# A nanobody at the surface of peptide deformylase

The target is bacterial peptide deformylase.

Target sequence: MAEHDEHETETDEQEAPRLDPERAARRAAAMRMVRQWGDPVLKSRAMPVTRFDDDLRQQVEGMGAIMDDAFGIGLAATQLGKLNRVLVYRVEQDSPVIALVNPELEWSGEERESAEEGCLSLQGVLVEVERPVNVRVRAQDETGAPVTVEASGLEARVIQHEMDHLDGVLILDRTSRGERKQAIRALREQAAADEAA

Starting nanobody, numbered sequentially rather than by an antibody scheme: QVQLVESGGALVQPGGSLRLSCAASGFTFSNDYTRWYRQAPGKEREWVAGIESLTGITSYEDSVKGRFTISRDDARNTVYLQMNSLKPEDTAVYYCAKAPLLGGFKIKTYWGQGTQVTVSS

This is the structural model for those sequences.
Amino acid sequence: MAEHDEHETETDEQEAPRLDPERAARRAAAMRMVRQWGDPVLKSRAMPVTRFDDDLRQQVEGMGAIMDDAFGIGLAATQLGKLNRVLVYRVEQDSPVIALVNPELEWSGEERESAEEGCLSLQGVLVEVERPVNVRVRAQDETGAPVTVEASGLEARVIQHEMDHLDGVLILDRTSRGERKQAIRALREQAAADEAA
Amino acid sequence: QVQLVESGGALVQPGGSLRLSCAASGFTFSNDYTRWYRQAPGKEREWVAGIESLTGITSYEDSVKGRFTISRDDARNTVYLQMNSLKPEDTAVYYCAKAPLLGGFKIKTYWGQGTQVTVSS
Repeated sequence: MAEHDEHETETDEQEAPRLDPERAARRAAAMRMVRQWGDPVLKSRAMPVTRFDDDLRQQVEGMGAIMDDAFGIGLAATQLGKLNRVLVYRVEQDSPVIALVNPELEWSGEERESAEEGCLSLQGVLVEVERPVNVRVRAQDETGAPVTVEASGLEARVIQHEMDHLDGVLILDRTSRGERKQAIRALREQAAADEAA
Repeated sequence: QVQLVESGGALVQPGGSLRLSCAASGFTFSNDYTRWYRQAPGKEREWVAGIESLTGITSYEDSVKGRFTISRDDARNTVYLQMNSLKPEDTAVYYCAKAPLLGGFKIKTYWGQGTQVTVSS
């Protein structure tokens, strides 16, 4: 890694993970594919997938790659401007990307937990969102085969976050009025700064 | 283990400047959100400024906008708060908090022990 120890100085020290120029370029390229706050597609409801063809499988593969390159652990098709009900996620680094097509919440538990969530489409925003801790989701994989996911904790939270995107729901719609107001103000300021540059 | 050490707090006259540092050790996450908080005697801790490591995006509480600048130095694993045009109401213990993010989801928050800033004649 660049880094750190026998390199640059300014000085010493600590080896923290770094985003080298090549990795930064990959993330920047991925982020150009991700629709950002203000784009009306983010408020749109996605439609069910009815054809499980090679285009769908290519879409799923591309979504996983964009998610990884952007340092995300979940991504909804809506965030790429595609209005079909496809989401991908990976919460364990050594596992394959999981795709859920036409996901439906079959059941959610009574226990709820608040935690801060960010979003690739809302850069710089981190807000408290309360969600069920446990969920059961019925879906199809990218071949059309039925799958059921019983998820808890972080996995449950990520799946619910991405399913919200398919319904045009953002974390801004789930957090408190005060946090929403602060987050929208920050997003407007960031958008203004980006236009001025 | 993860440790955060704030430094740079001092006694300074109104209109003066200080730079606070938050040095992290044992912190190995690829993304985090670092925030500065402050707490004056008898008051609740309040948020001051924040920076996300992956995007570099910064944010500020209204009363410090234009006077304070948060920044980071990746090589030193350190976040800074440059405080200019200091006022008596900026007097507080300043705390650094780091929250590692996994894909934008917060896991936990680590806190430093604080550094005292006093602005008085």

All structures and binding outcomes here are a computer model's predictions, not measurements.

## The CDR3 loop near target Ile73, and the CDR2 flank

The first candidate has tryptophan in place of Leu102, in the binder's CDR3, and is predicted to bind far worse than the starting design. The leucine rests against target Ile73, whereas the tryptophan version cannot be placed on the target with confidence. A compact aliphatic side chain suits this hydrophobic neighbour, and the broad, rigid indole is probably too large for the space. The starting design remains the current lead.

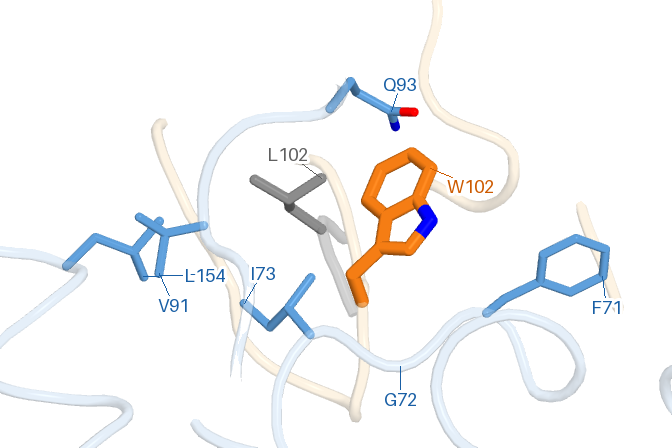
Tryptophan (orange) in place of binder Leu102 (gray), with target residues in blue, including Phe71, Ile73, Val91 and Leu154. These views use one predicted model apiece and draw its polar contacts as dashes; some don't hold up in repeat predictions, and the text doesn't count them.

Tyrosine in place of Ile57, in CDR2, scores about level with the current lead and is not kept. Both side chains lie against target Gln123, Gly124 and Gln190, although the binder shifts and its Asp74 meets target Pro17. The larger residue finds no new partner of its own, which may be why it adds nothing.

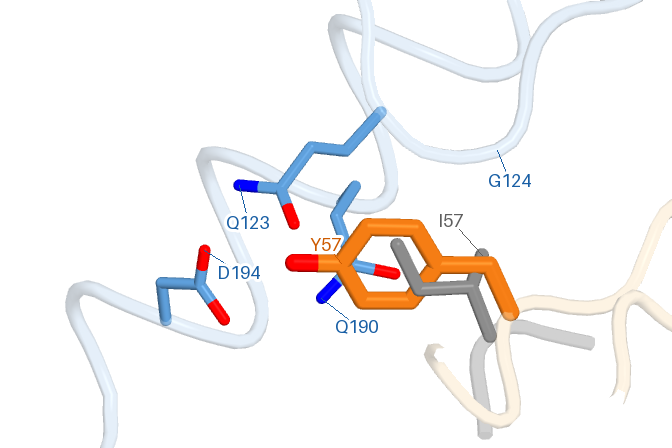
Tyrosine in place of binder Ile57, with target Gln123, Gly124, Gln190 and Asp194.

Back in CDR3, aspartate in place of Gly103 brings a large predicted loss. The glycine only grazes target Phe71, Gly72 and Ile73, yet the swap leaves no reliable model of the complex. Sparse contact need not mean spare room: glycine may permit a close approach or a backbone turn, and a carboxylate is a poor match for these nonpolar neighbours.

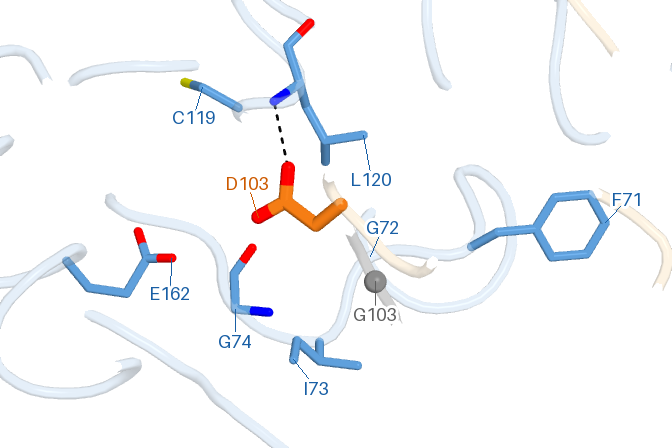
Aspartate in place of binder Gly103, with target residues including Phe71, Gly72, Ile73 and Glu162.

## The target loop from Gly124 to Leu126

Serine in place of Tyr33, in CDR1, is predicted to be tolerated, with no real change, and the current lead stands. The tyrosine leans on target Leu126, which serine scarcely reaches. The binder also moves, and its Lys106 loses a backbone hydrogen bond to target Glu116. The contacts do not explain why these losses cost so little.

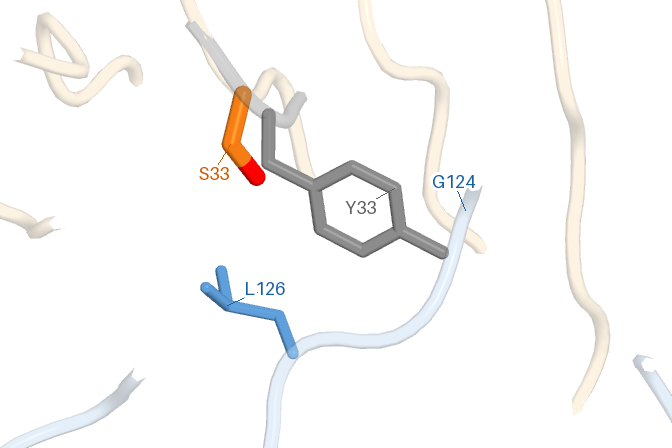
Serine in place of binder Tyr33, with target Gly124 and Leu126.

A candidate with aspartate in place of Glu52, in CDR2, scores below the current lead. The glutamate makes only glancing contact with target Gly124, and with aspartate the binder's position becomes uncertain. The swap keeps the charge and removes one methylene, so reach might matter, but so faint a contact offers no firm explanation.

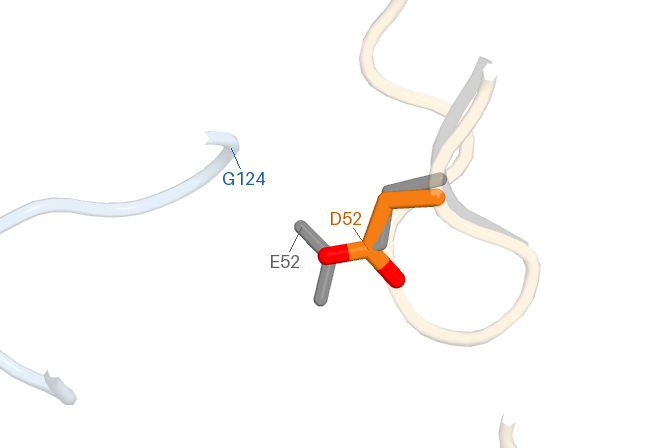
Aspartate in place of binder Glu52, with target Gly124.

Phenylalanine in place of Tyr33 gives a predicted gain, and this candidate becomes the current lead. The ring still covers target Leu126 and now meets Gly124 too, while binder Glu52 gains a hydrogen bond to the backbone of that glycine. Only a hydroxyl has been removed, so the plain ring probably settles more closely against the loop. If the hydroxyl offsets the benefit of the ring, that would also account for serine matching tyrosine.

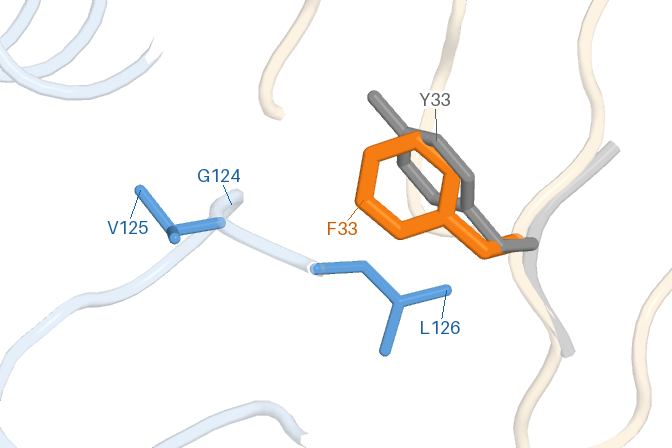
Phenylalanine in place of binder Tyr33, with target Gly124, Val125 and Leu126.

## Target Glu116 to Leu120 and the neighbouring helix

With asparagine in place of Gly104, in CDR3, the nanobody is predicted to bind better, and the swap joins Phe33 in the current lead. Glycine offers just a main-chain hydrogen bond to target Gly118. Asparagine keeps it, fits against Gly118, Cys119 and Leu120, and adds a hydrogen bond to the Leu120 backbone. A short amide seems well suited to a target loop whose peptide groups are within reach.

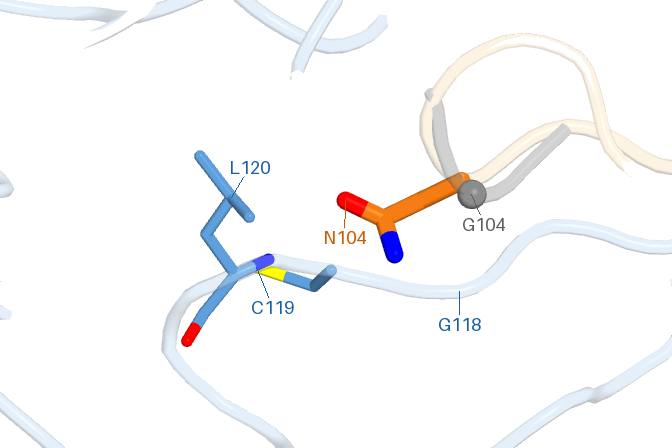
Asparagine in place of binder Gly104, with target Gly118, Cys119 and Leu120.

One position along, histidine in place of Phe105 is predicted to be damaging. The phenyl ring sits among target Ile73, Glu117 and the helix residues Leu154, Arg157, Val158 and His161. Histidine retains these neighbours except for Arg157. Its smaller, more polar ring probably fills this largely hydrophobic pocket less well and costs more to withdraw from water.

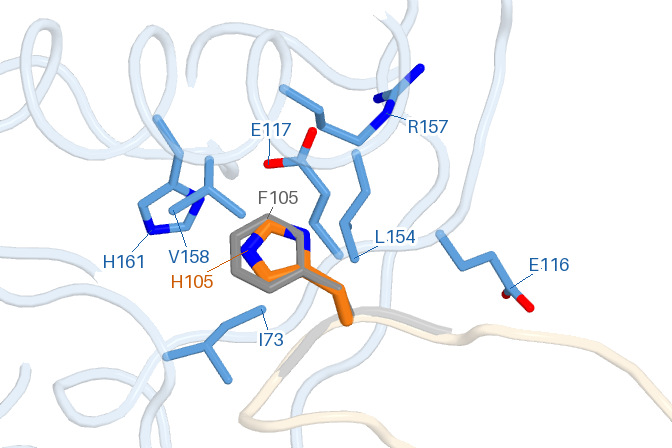
Histidine in place of binder Phe105, with target residues including Ile73, Leu154, Arg157, Val158 and His161.

Methionine in place of Phe105 also scores below the current lead, so phenylalanine stays. Methionine touches the same target residues as the ring. Nearby, binder Asn104 loses its packing against target Leu120 but gains a hydrogen bond to the Gly118 backbone, and binder Phe33 reaches target Val125. Together with the histidine result, this suggests that the pocket prefers a side chain that is at once nonpolar, flat and rigid.

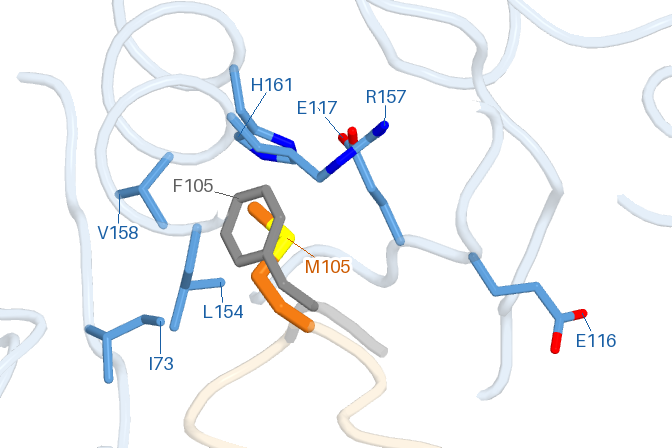
Methionine in place of binder Phe105, with target residues including Ile73, Glu117, Leu154, Val158 and His161.

Alanine in place of Lys106, still in CDR3, leaves predicted binding about unchanged and is not carried forward. The salt bridge to target Glu116 disappears, but the backbone hydrogen bond and packing with that residue survive. As the binder shifts, its Thr109 forms a hydrogen bond to Glu116, its Asp62 nears the like charge of target Glu189, and its Glu52 loses the bond to target Gly124. The salt bridge may be worth little, or the rearrangement may compensate for it.

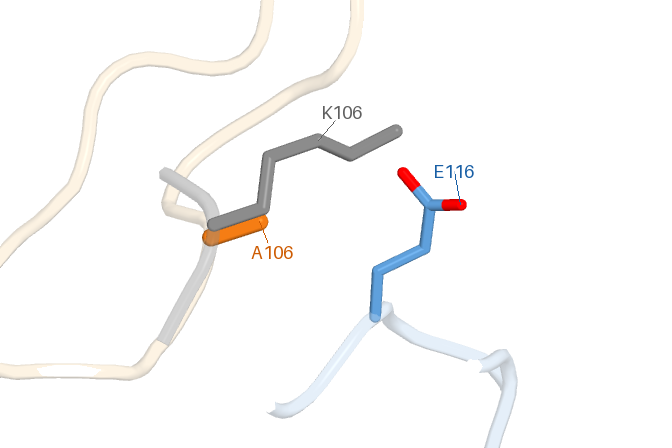
Alanine in place of binder Lys106, with target Glu116.

## The target loops at Phe71 and Gln123

Isoleucine in place of Gly103 scores far below the current lead. Where glycine lets CDR3 brush past target Phe71, Gly72 and Ile73, isoleucine yields no dependable bound arrangement. Since a hydrophobic residue and a charged one both bring large losses, the likely cause is bulk or lost backbone freedom rather than charge alone.

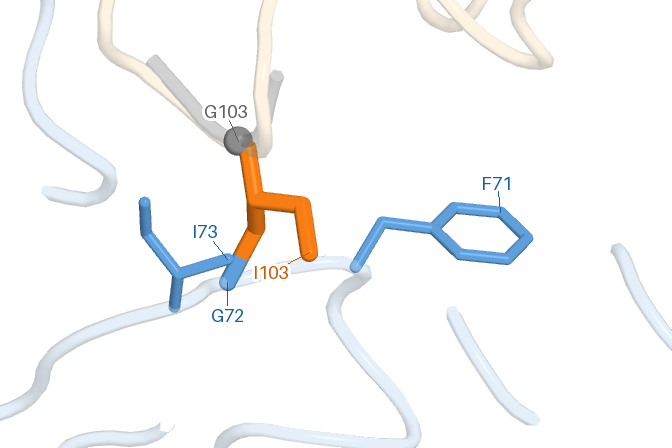
Isoleucine in place of binder Gly103, with target Phe71, Gly72 and Ile73.

Aspartate in place of Glu52, now in a binder carrying Phe33 and Asn104, is predicted to be neutral, and glutamate is retained. The glutamate hydrogen-bonds to the backbone of target Gly124, which the shorter aspartate hardly contacts, so that bond appears to contribute little. The same swap gives a predicted loss in the starting design, a difference that these contacts leave unexplained.

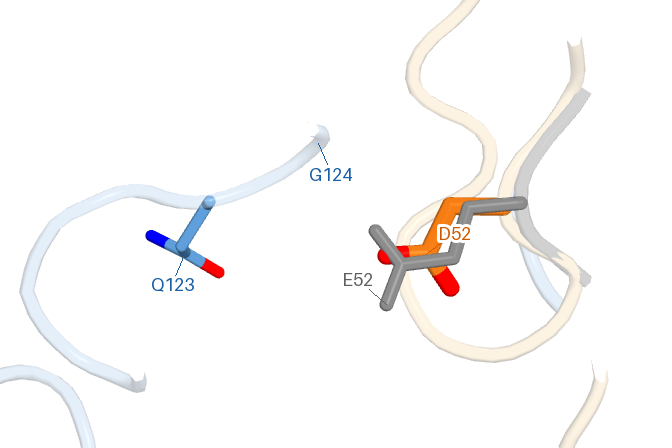
Aspartate in place of binder Glu52, with target Gln123 and Gly124.

Serine in place of Thr55, also in CDR2, is predicted to be advantageous and enters the current lead. Threonine lightly touches target Arg27 and Gln123, and serine does the same while also skimming Gly124. The firmer new contacts arise elsewhere: binder Ser30 with target Phe71, binder Phe33 with target Val125, and binder Glu52 with target Gly124. Removing the methyl branch may let CDR1 and CDR2 settle closer to the surface.

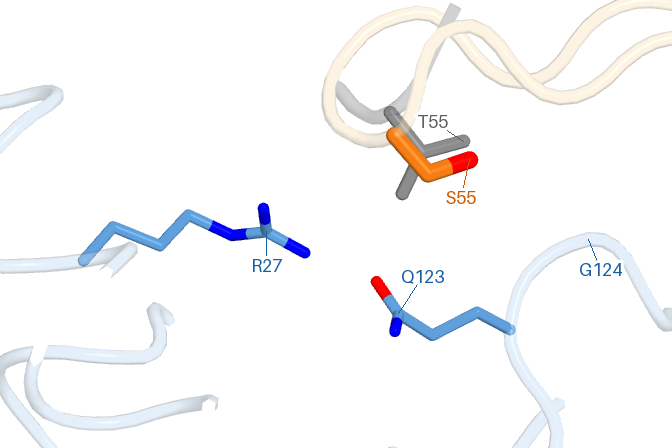
Serine in place of binder Thr55, with target Arg27, Gln123 and Gly124.

## Along the target from Gly118 to Leu126

Glycine in place of Asn104 restores the starting residue and produces a predicted loss. The main-chain hydrogen bond to target Gly118 persists, but the packing against Gly118, Cys119 and Leu120 is gone, and a new bond from the backbone of binder Arg72 to target Glu15 does not make up for it. Asparagine stays. In the current lead it no longer shows a hydrogen bond to Leu120, so its value probably lies mainly in its close fit.

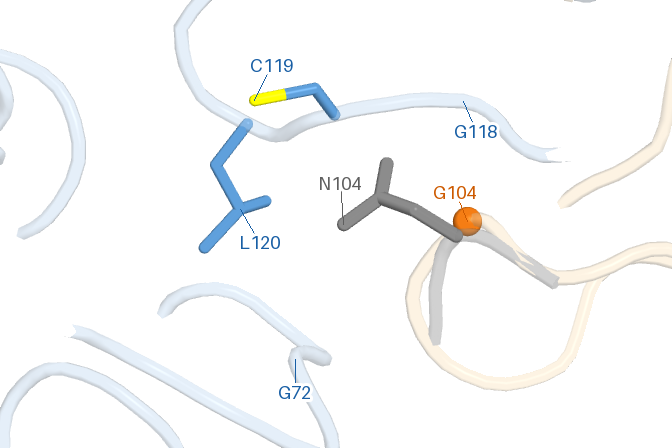
Glycine in place of binder Asn104, with target Gly72, Gly118, Cys119 and Leu120.

A candidate with threonine in place of Phe33 is predicted to bind far worse and is set aside. The phenyl ring spans target Gly124, Val125 and Leu126, whereas threonine only just reaches Leu126. The binder shifts, its Arg35 and Glu52 lose hydrogen bonds to the target backbone at Leu126 and Gly124 respectively, and its Trp47 parts from target Gln182. The ring therefore seems to position its neighbours as well as cover the loop. The milder result for serine comes from a comparison with tyrosine, in a design that may have less to lose here.

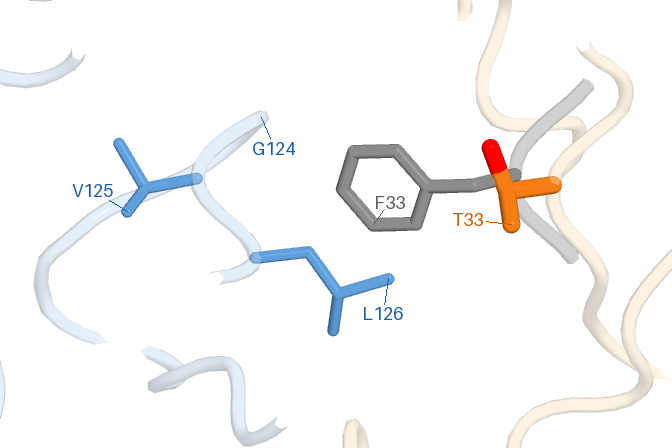
Threonine in place of binder Phe33, with target Gly124, Val125 and Leu126.

## The whole interface

The best design of the series has phenylalanine in place of Tyr33, serine in place of Thr55 and asparagine in place of Gly104. It is predicted to bind far better than the starting nanobody, and its interface is modelled with confidence.

Final sequence: QVQLVESGGALVQPGGSLRLSCAASGFTFSNDFTRWYRQAPGKEREWVAGIESLSGITSYEDSVKGRFTISRDDARNTVYLQMNSLKPEDTAVYYCAKAPLLGNFKIKTYWGQGTQVTVSS

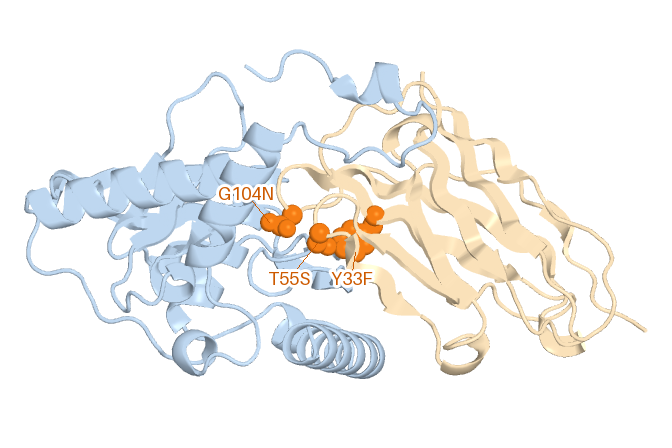
The whole final complex, with the target in pale blue, the binder in pale orange and the side chains that differ from the start as orange spheres.

The predictions favor a closely fitted CDR3: leucine at 102 against target Ile73, glycine at 103, asparagine at 104 along target Gly118 to Leu120, and phenylalanine at 105 in the pocket beside the helix. Main-chain hydrogen bonds from binder positions 104 and 106 tie this loop to the target. Beyond CDR3, they favor a plain phenyl ring at 33 over target Gly124 to Leu126, and a small, unbranched serine at 55.

Binder positions 57 and 106 tolerate the swaps tried, and glutamate is the safer choice at 52. The model also shows salt bridges from binder Arg35, Asp62 and Lys65 to target Glu116, Arg185 and Glu189 respectively, and from binder Asp32 and Asp74 to target Arg18, though no candidate tests them. On these predictions, the things to avoid are a bulky ring at 102, added side-chain bulk at 103, a polar or flexible substitute for Phe105, and a small polar residue in place of Phe33.